# Fitting a nanobody to a 3-oxoacyl-(acyl-carrier-protein) synthase

The surface this nanobody covers is formed by strands, neighbouring helices and short loops, and it mixes hydrophobic side chains with charged ones, mostly acidic. It belongs to the 3-oxoacyl-(acyl-carrier-protein) synthase of Owenweeksia hongkongensis.

Target sequence: MTDLNVTSWSKITSVGIWQDGKPVLHFNEDKDASSKLKSAYKELGLSYPKFFKMDGLCKIGLLASELLLDSEVKEKYEDDEIALILSNNHSSLQSDADHVKQYTEGSASPAVFVYTLPNIVIGEICIRHKLLGESNFYIFEDFRSNQLLEQASLLMNTTPTKACLVGWLEYYENTFEAVFFLLEKEGANPATIQLLDTIKDTQY

Starting nanobody (VHH): EVKLVESGGGLVQPGGSLRLSCAASGSTLRFYIMGWYRQTPGKQRDLVADIPNYGEANYGDSVKGRFTISRDNTKNTVYLQMNSLKPEDTAVYYCYGWLGRNRDYWGQGTQVTVSS

Here is the predicted structure of the unmutated complex.
């Protein structure tokens, strides 16, 4: 198998934001998810107004990727050399639930329909960072580090891909989690199933 | 452009106190973590204390209860209050700042000498 390394990772939960095991931001537990994500946008210094048009899943995906795709990474690789491999257990559950509620109450919002598609998160990240490489979104019952690593290795061996942004994200009823990994060919921390599972399962 | 500048080091007798400060410039973002490390000749840099923008400070075992770290985010400045100083606290103290991923920043260091 191709030797891949985790050179950085980001984790966003309803409690806070961490990168490489270090705290970036702690959320006020009395705030709802929208307010928490607005504060994250400000604290990370983003200047991307389209963020406020995104649904919750897209917002956490964008924030988690922003922490990893900084200027150093973007200068290191060509636009088609960074692949994006995301995964989720039920794609856009919050938007699907919102759509059903509105239908039951006699109306449905066209904007909610747009954000029920799983590829929207990938699209938003690719647009933000001008990524032109491979991108895939997988639906798994739970976090599948073995399958994500297998897909990253496949892309590294069969496409121009030299780095992979690999992620898991969920958003439902004011709770959320995004865990993203930057995988590269060179690094100090081999990308193993155990390492990814440890990072995913660690609570802060 | 990002620079960390330490001050407050010097010579002090055992049992004495010093306060180090470190001002950061060249960044419009507050560092996610600021802190202090120390190094004696021939040894690795050791964590003295660090403090995130939020939450609790983290201290090395040998300084817990004697040293206190604090920060002023409006001045982008971190402080280390060192009380009950011991000869083994003698070292060069380095200011540290972290802005995520590979963006670690270090000051030039300031000498602290505890001598009877």
């Amino acid at each position: 198998m191709t030797d891949l390394n985790v050179t950085s990772w980001s984790k966003i939960t309803s409690v806070g934001i961490w990168q490489d095991g270090k705290p970036v931001l702690h959320f006020n537990e009395d705030k709802d998810a929208s307010s928490k994500l607005k504060s994250a946008y400000k604290e990370l210094g983003l200047s991307y107004p389209k963020f406020f048009k995104m649904d919750g899943l897209c917002k956490i995906g964008l924030l988690a990727s922003e922490l990893l795709l900084d200027s150093e990474v973007k200068e290191k690789y060509e636009d088609d050399e960074i692949a994006l491999i995301l995964s989720n257990n039920h794609s856009s559950l919050q938007s699907d639930a919102d759509h059903v509620k509105q239908y039951t109450e006699g109306s449905a919002s066209p904007a909610v329909f747009v954000y029920t598609l799983p590829n929207i998160v990938i699209g938003e990240i690719c647009i933000r960072h001008k990524l032109l490489g491979e991108s895939n979104f997988y639906i798994f019952e739970d976090f599948r580090s073995n399958q994500l690593l297998e897909q990253a290795s496949l892309l590294m061996n069969t496409t121009p891909t030299k780095a992979c942004l690999v992620g898991w994200l969920e958003y439902y009823e004011n709770t959320f989690e995004a865990v993203f990994f930057l995988l590269e060919k060179e690094g100090a921390n081999p990308a193993t199933i155990q390492l990814l599972d440890t990072i995913k399962d660690t609570q802060y | 452009e990002v620079k960390l500048v330490e001050s407050g080091g010097g010579l002090v007798q055992p049992g004495g106190s010093l306060r180090l400060s470190c001002a950061a410039s060249g960044s419009t973002l507050r560092f996610y973590i600021m802190g202090w490390y120390r190094q004696t000749p021939g040894k690795q840099r050791d964590l003295v204390a660090d403090i995130p923008n939020y939450g609790e400070a983290n201290y090395g075992d040998s300084v817990k209860g004697r040293f206190t770290i604090s920060r002023d985010n409006t001045k982008n400045t971190v402080y280390l209050q060192m009380n009950s100083l011991k000869p083994e606290d003698t070292a060069v103290y380095y200011c540290y700042g972290w802005l995520g991923r590979n963006r670690d920043y270090w000051g030039q260091g300031t000498q602290v000498t505890v001598s009877s």

All structures and binding outcomes here are computed predictions, not measurements. Residues are numbered sequentially along each chain rather than by an antibody scheme, and they belong to the binder unless assigned to the target.

## 1. W98K/G100F

With W98K/G100F, predicted affinity falls sharply. In the starting design, Trp98 of CDR3 lies against target Gln19, Lys22 and Val24, while Gly100 grazes target Gln19. The variant has no reliable pose. Lysine plausibly sacrifices a broad packing surface and repels target Lys22, though the bulk of Phe100 may also matter.

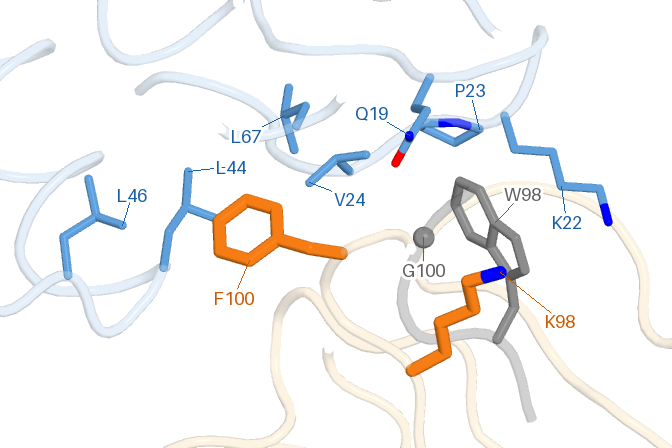
W98K/G100F near target Gln19, Lys22 and Val24, with old side chains gray, new ones orange and target residues blue. The close-ups each come from a single predicted structure, whose polar contacts are dashed; some don't hold up in repeat predictions, and the text doesn't count them.

## 2. Y32R/G100M/R101N

The complex bearing Y32R/G100M/R101N is likely far looser than the starting one. Tyr32 of CDR1 covers target Val24 and Leu44, a hydrophobic patch ill suited to a charge. Arg101 forms salt bridges with target Asp70 and Glu72, which neutral asparagine cannot reproduce. Either loss could explain why no convincing pose emerges.

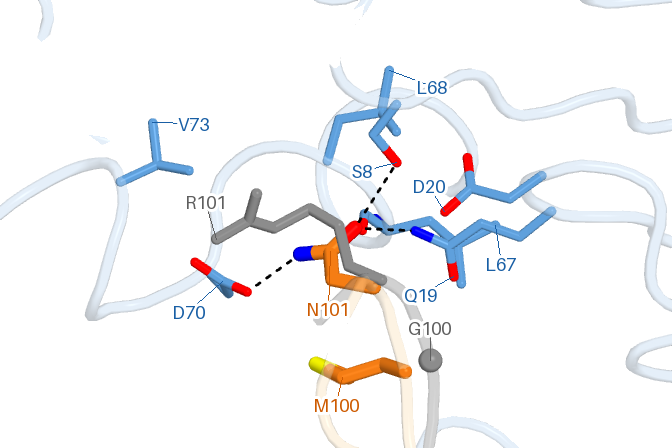
G100M/R101N near target Gln19, Leu68 and Asp70.

## 3. Y32H/Y54F/N102F

In the computation, Y32H/Y54F/N102F is predicted to weaken binding greatly. Histidine offers target Val24 and Leu44 a smaller, more polar ring. Tyr54, resting on target Leu25 and His26, loses its hydroxyl, and Phe102 brings a hydrophobic ring near target Glu72. The pose is uncertain, and these effects cannot be separated.

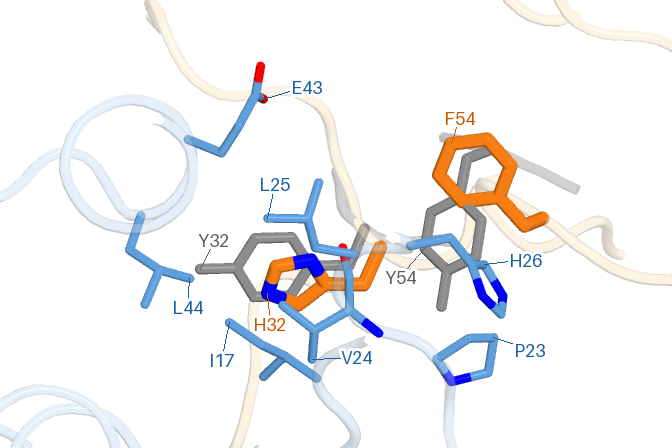
Y32H/Y54F near target Val24, Leu25, His26 and Leu44.

## 4. R30P/N53S

If R30P/N53S is made, binding is expected to be better, and this variant becomes the working design. Proline gives up the salt bridge from Arg30 to target Glu43. Ser53 only brushes target Val24, where Asn53 had no lasting contact, and Arg101 loses its packing against target Asp70. These contacts do not explain the gain.

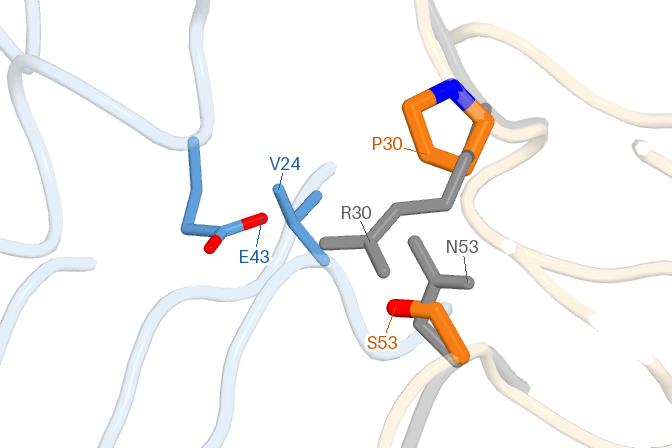
R30P/N53S beside target Val24 and Glu43.

## 5. S53N/W98G/N102D

Put simply, S53N/W98G/N102D is predicted to make the binder stick far less tightly. No dependable pose remains. Besides restoring Asn53, the variant removes the Trp98 ring and turns Asn102, which hydrogen-bonds to target Glu72, into an acid that may repel that partner.

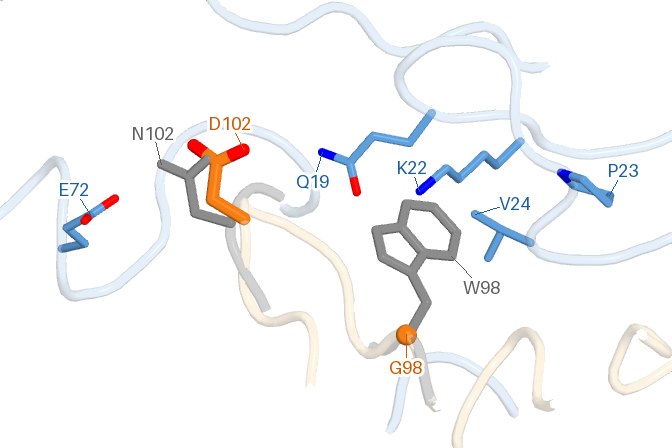
W98G/N102D laid onto the earlier pose, near target Lys22, Val24 and Glu72.

## 6. P52R/Y96F/R101W

With P52R/Y96F/R101W, modelled affinity drops steeply. Arginine replaces the compact proline touching target Pro23, Phe96 lacks the hydroxyl that hydrogen-bonds to target Lys22, and Trp101 cannot form salt bridges with target Asp70 and Glu72. Lost polar pairing is a plausible cause, but the variant cannot be placed reliably.

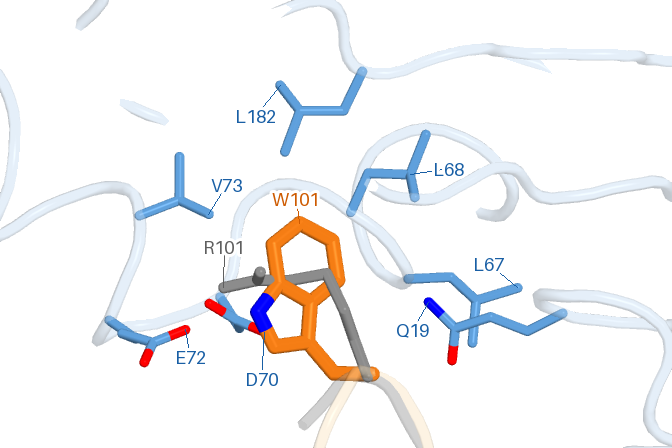
R101W laid onto the earlier pose, near target Asp70, Glu72 and Val73.

## 7. Y32F/Y54N

The complex bearing Y32F/Y54N is predicted to be about as tight as that of the working design, so the edits are not kept. Phe32 retains contact with target Val24 but loses target Leu44. Tyr54 had been touching target Leu25 and hydrogen-bonding to target Glu43, whereas Asn54 bonds to the backbone of target His26. Arg101 regains its packing against target Asp70, and the gains and losses appear to cancel.

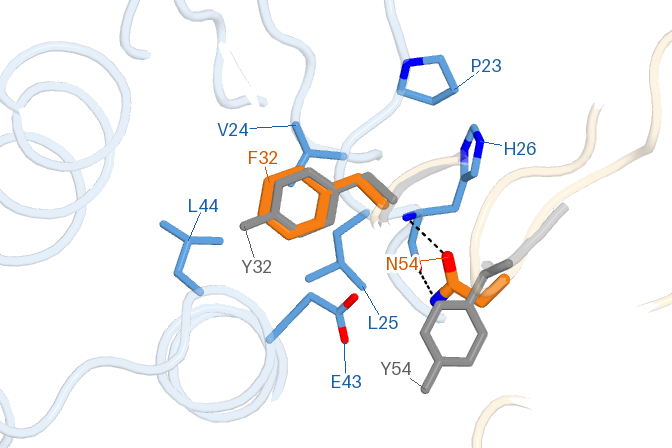
Y32F/Y54N near target Val24, His26, Glu43 and Leu44.

## 8. P30R/Y32F/Y54N

In the computation, P30R/Y32F/Y54N is predicted to strengthen binding, and all three edits are carried forward. Phe32 and Asn54 behave as in variant 7, which differs only at position 30, so Arg30 makes the difference in this setting. It only skims target Glu43, and Asn102 loses its hydrogen bond to target Glu72. Charge attraction or release from proline's rigidity may help, although variant 4 improves while losing Arg30, so the benefit may depend on its neighbours.

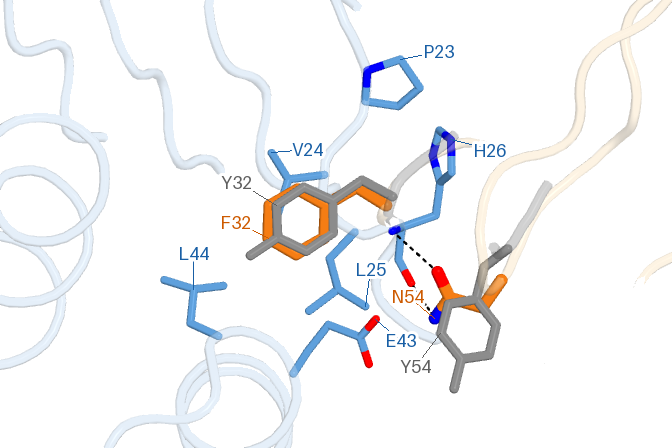
The Y32F/Y54N edits of variant 8, near target Val24, Leu25 and His26.

## 9. Y96R/W98D

If Y96R/W98D is made, binding is expected to be much poorer. Both original residues engage target Lys22, Tyr96 through a hydrogen bond and Trp98 through packing. Aspartate could in principle pair with that lysine, but no credible pose appears. The missing ring and the added positive charge at position 96 may outweigh any attraction.

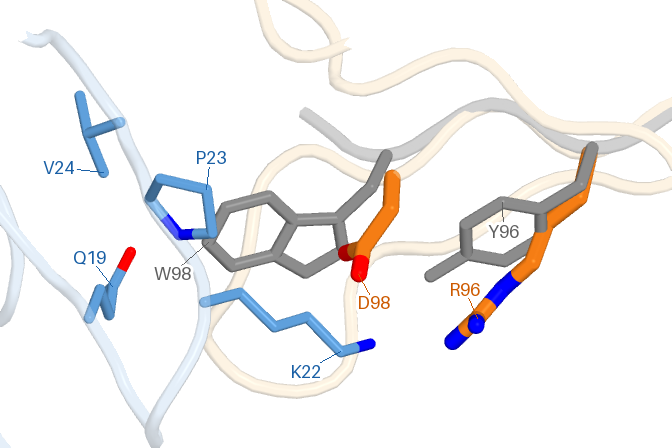
Y96R/W98D laid onto the earlier pose, near target Gln19, Lys22 and Val24.

## 10. P52L/S53G

Put simply, P52L/S53G makes the modelled binder stick more tightly, giving a new working design. In CDR2, Pro52 had been touching target His26, whereas Leu52 spans target Pro23 and His26. Gly53 surrenders serine's hydrogen bond to target Glu43 but may let the loop settle differently.

Elsewhere, Phe32 gains contact with target Leu44 and Leu67, and Glu56 hydrogen-bonds to target His26. Ile33 leaves target Lys22, and Asn54 loses its bond to the target backbone. Better hydrophobic packing probably outweighs the losses, though neither edit is tested alone.

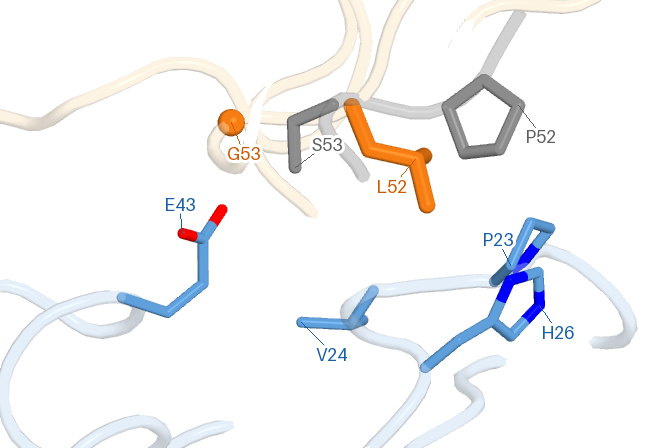
P52L/S53G beside target Pro23, His26 and Glu43.

## 11. L52F/G53H

With L52F/G53H, computed affinity falls markedly. Phe52 adds contact with target Leu25, and His53 hydrogen-bonds to target Glu43. However, packing is lost between Phe32 and target Glu43, Ile33 and target Pro23, and Arg103 and target Asp70. The larger side chains may win local contacts at the expense of the overall fit.

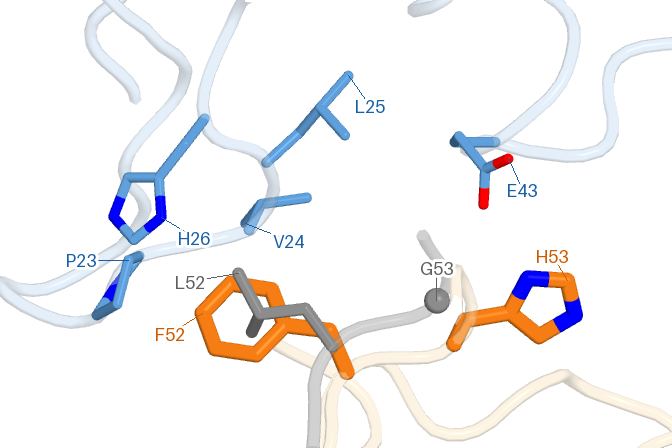
L52F/G53H beside target Pro23, Leu25, His26 and Glu43.

## 12. F32W/R103Y

The complex bearing F32W/R103Y is predicted to be much looser. Phe32 nestles among target Val24, Glu43, Leu44 and Leu67, where tryptophan may be too large. Tyrosine also cannot replace the salt bridge from Arg103 to target Asp70. Without a trustworthy pose, both explanations remain tentative.

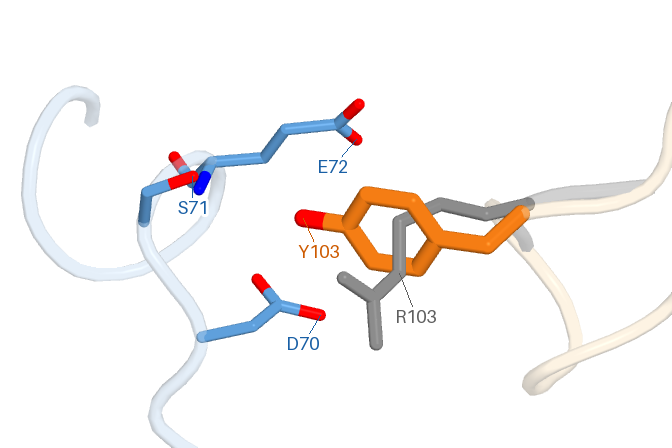
R103Y laid onto the earlier pose, near target Asp70, Ser71 and Glu72.

## 13. F32I/N54M/W98M

In the computation, F32I/N54M/W98M weakens predicted binding severely. It replaces both aromatic rings that meet target Val24, along with the asparagine touching target Leu25. The binder finds no well-defined position, suggesting that hydrophobicity alone cannot substitute for shape.

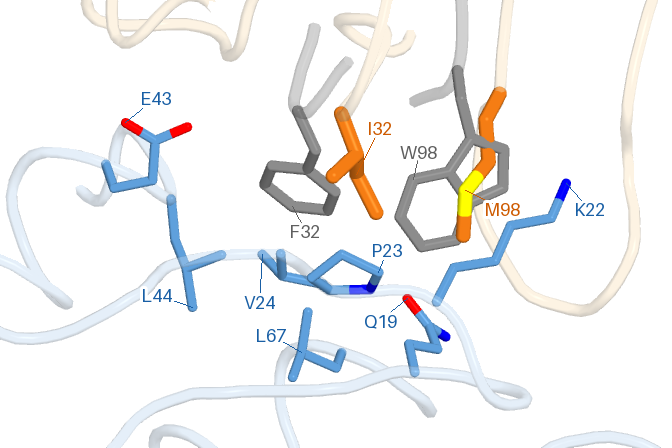
F32I/W98M near target Lys22, Val24, Leu44 and Leu67.

## 14. L52P/R103K

If L52P/R103K is made, binding is expected to be far poorer. The pose shifts, and neither new residue keeps a stable contact, whereas Leu52 reached target Pro23 and His26, and Arg103 target Asp70 and Glu72. Glu56 also leaves target His26, and Arg101 leaves target Val73. Proline is tolerated in earlier designs, which casts suspicion on the lysine despite its conserved charge, but the edits are not separated.

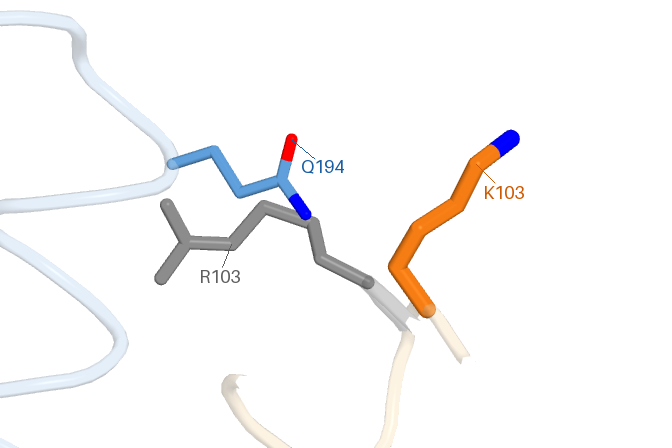
R103K with target Gln194, the old binder laid onto the new pose.

## 15. I33R/D104P

Put simply, I33R/D104P is predicted to loosen the binder's grip greatly. Ile33 rests on target Pro23, and Asp104 forms a salt bridge with target Lys22. The variant removes that acid, adds a positive charge nearby and may distort CDR3 with proline, any of which could account for its unresolved pose.

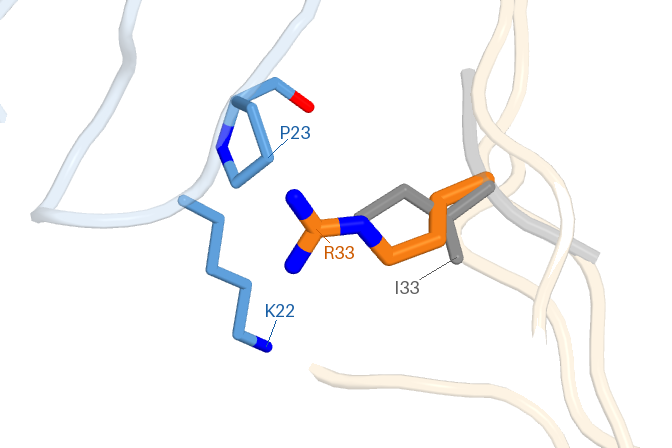
I33R laid onto the earlier pose, beside target Lys22 and Pro23.

## 16. L52V/G100Q

With L52V/G100Q, predicted affinity falls sharply. The shorter valine keeps target Pro23 but misses target His26. Where glycine grazed target Gln19, Gln100 hydrogen-bonds to the backbone of target Leu67, and Ile33 regains target Lys22. These gains apparently fail to offset the losses, which include the Glu56 hydrogen bond to target His26 and the packing of Phe32 and Arg103 against target Glu43 and Asp70, respectively.

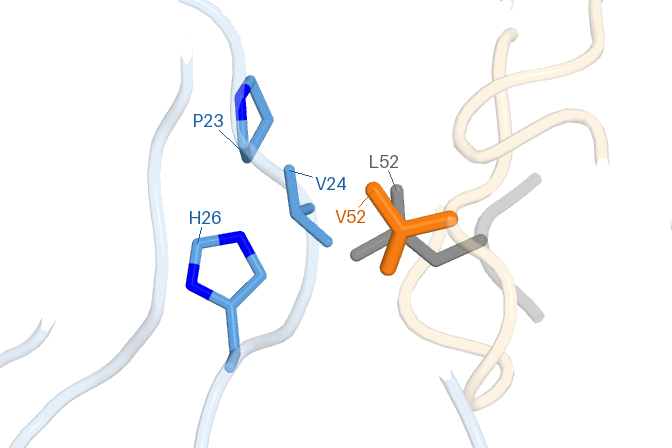
L52V beside target Pro23, Val24 and His26.

## What the target wants from a binder

The best design is variant 10, which differs from the start by Y32F/P52L/N53G/Y54N and is predicted to bind far better.

Final sequence: EVKLVESGGGLVQPGGSLRLSCAASGSTLRFFIMGWYRQTPGKQRDLVADILGNGEANYGDSVKGRFTISRDNTKNTVYLQMNSLKPEDTAVYYCYGWLGRNRDYWGQGTQVTVSS

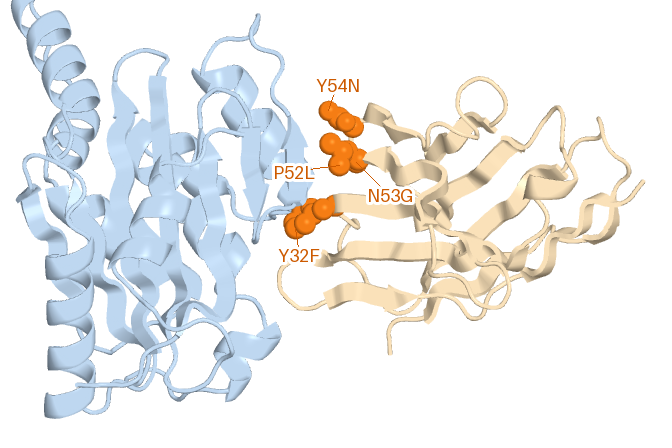
The final complex, with the target pale blue, the binder pale orange and side chains that differ from the start as orange spheres.

The predictions favor aromatic rings around target Val24, with tryptophan at position 98 and phenylalanine at 32, where tyrosine is also tolerated. In CDR2 they favor Leu52 paired with Gly53, the leucine spanning target Pro23 and His26. Ile33 and Asn54 add packing along the same target strand, and Glu56 adds a hydrogen bond.

Around this core, they favor complementary polar groups. The Tyr96 hydroxyl and Asp104 carboxylate hold target Lys22, Arg101 and Arg103 cover target Asp70 and Glu72, and Arg30 pairs with target Glu43.

The predictions argue against replacing Trp98 or either of these CDR3 arginines, removing the partners of target Lys22, enlarging Gly100, or crowding positions 52 and 53 with rings. Each warning comes from combined edits, so the cost of any single substitution remains uncertain.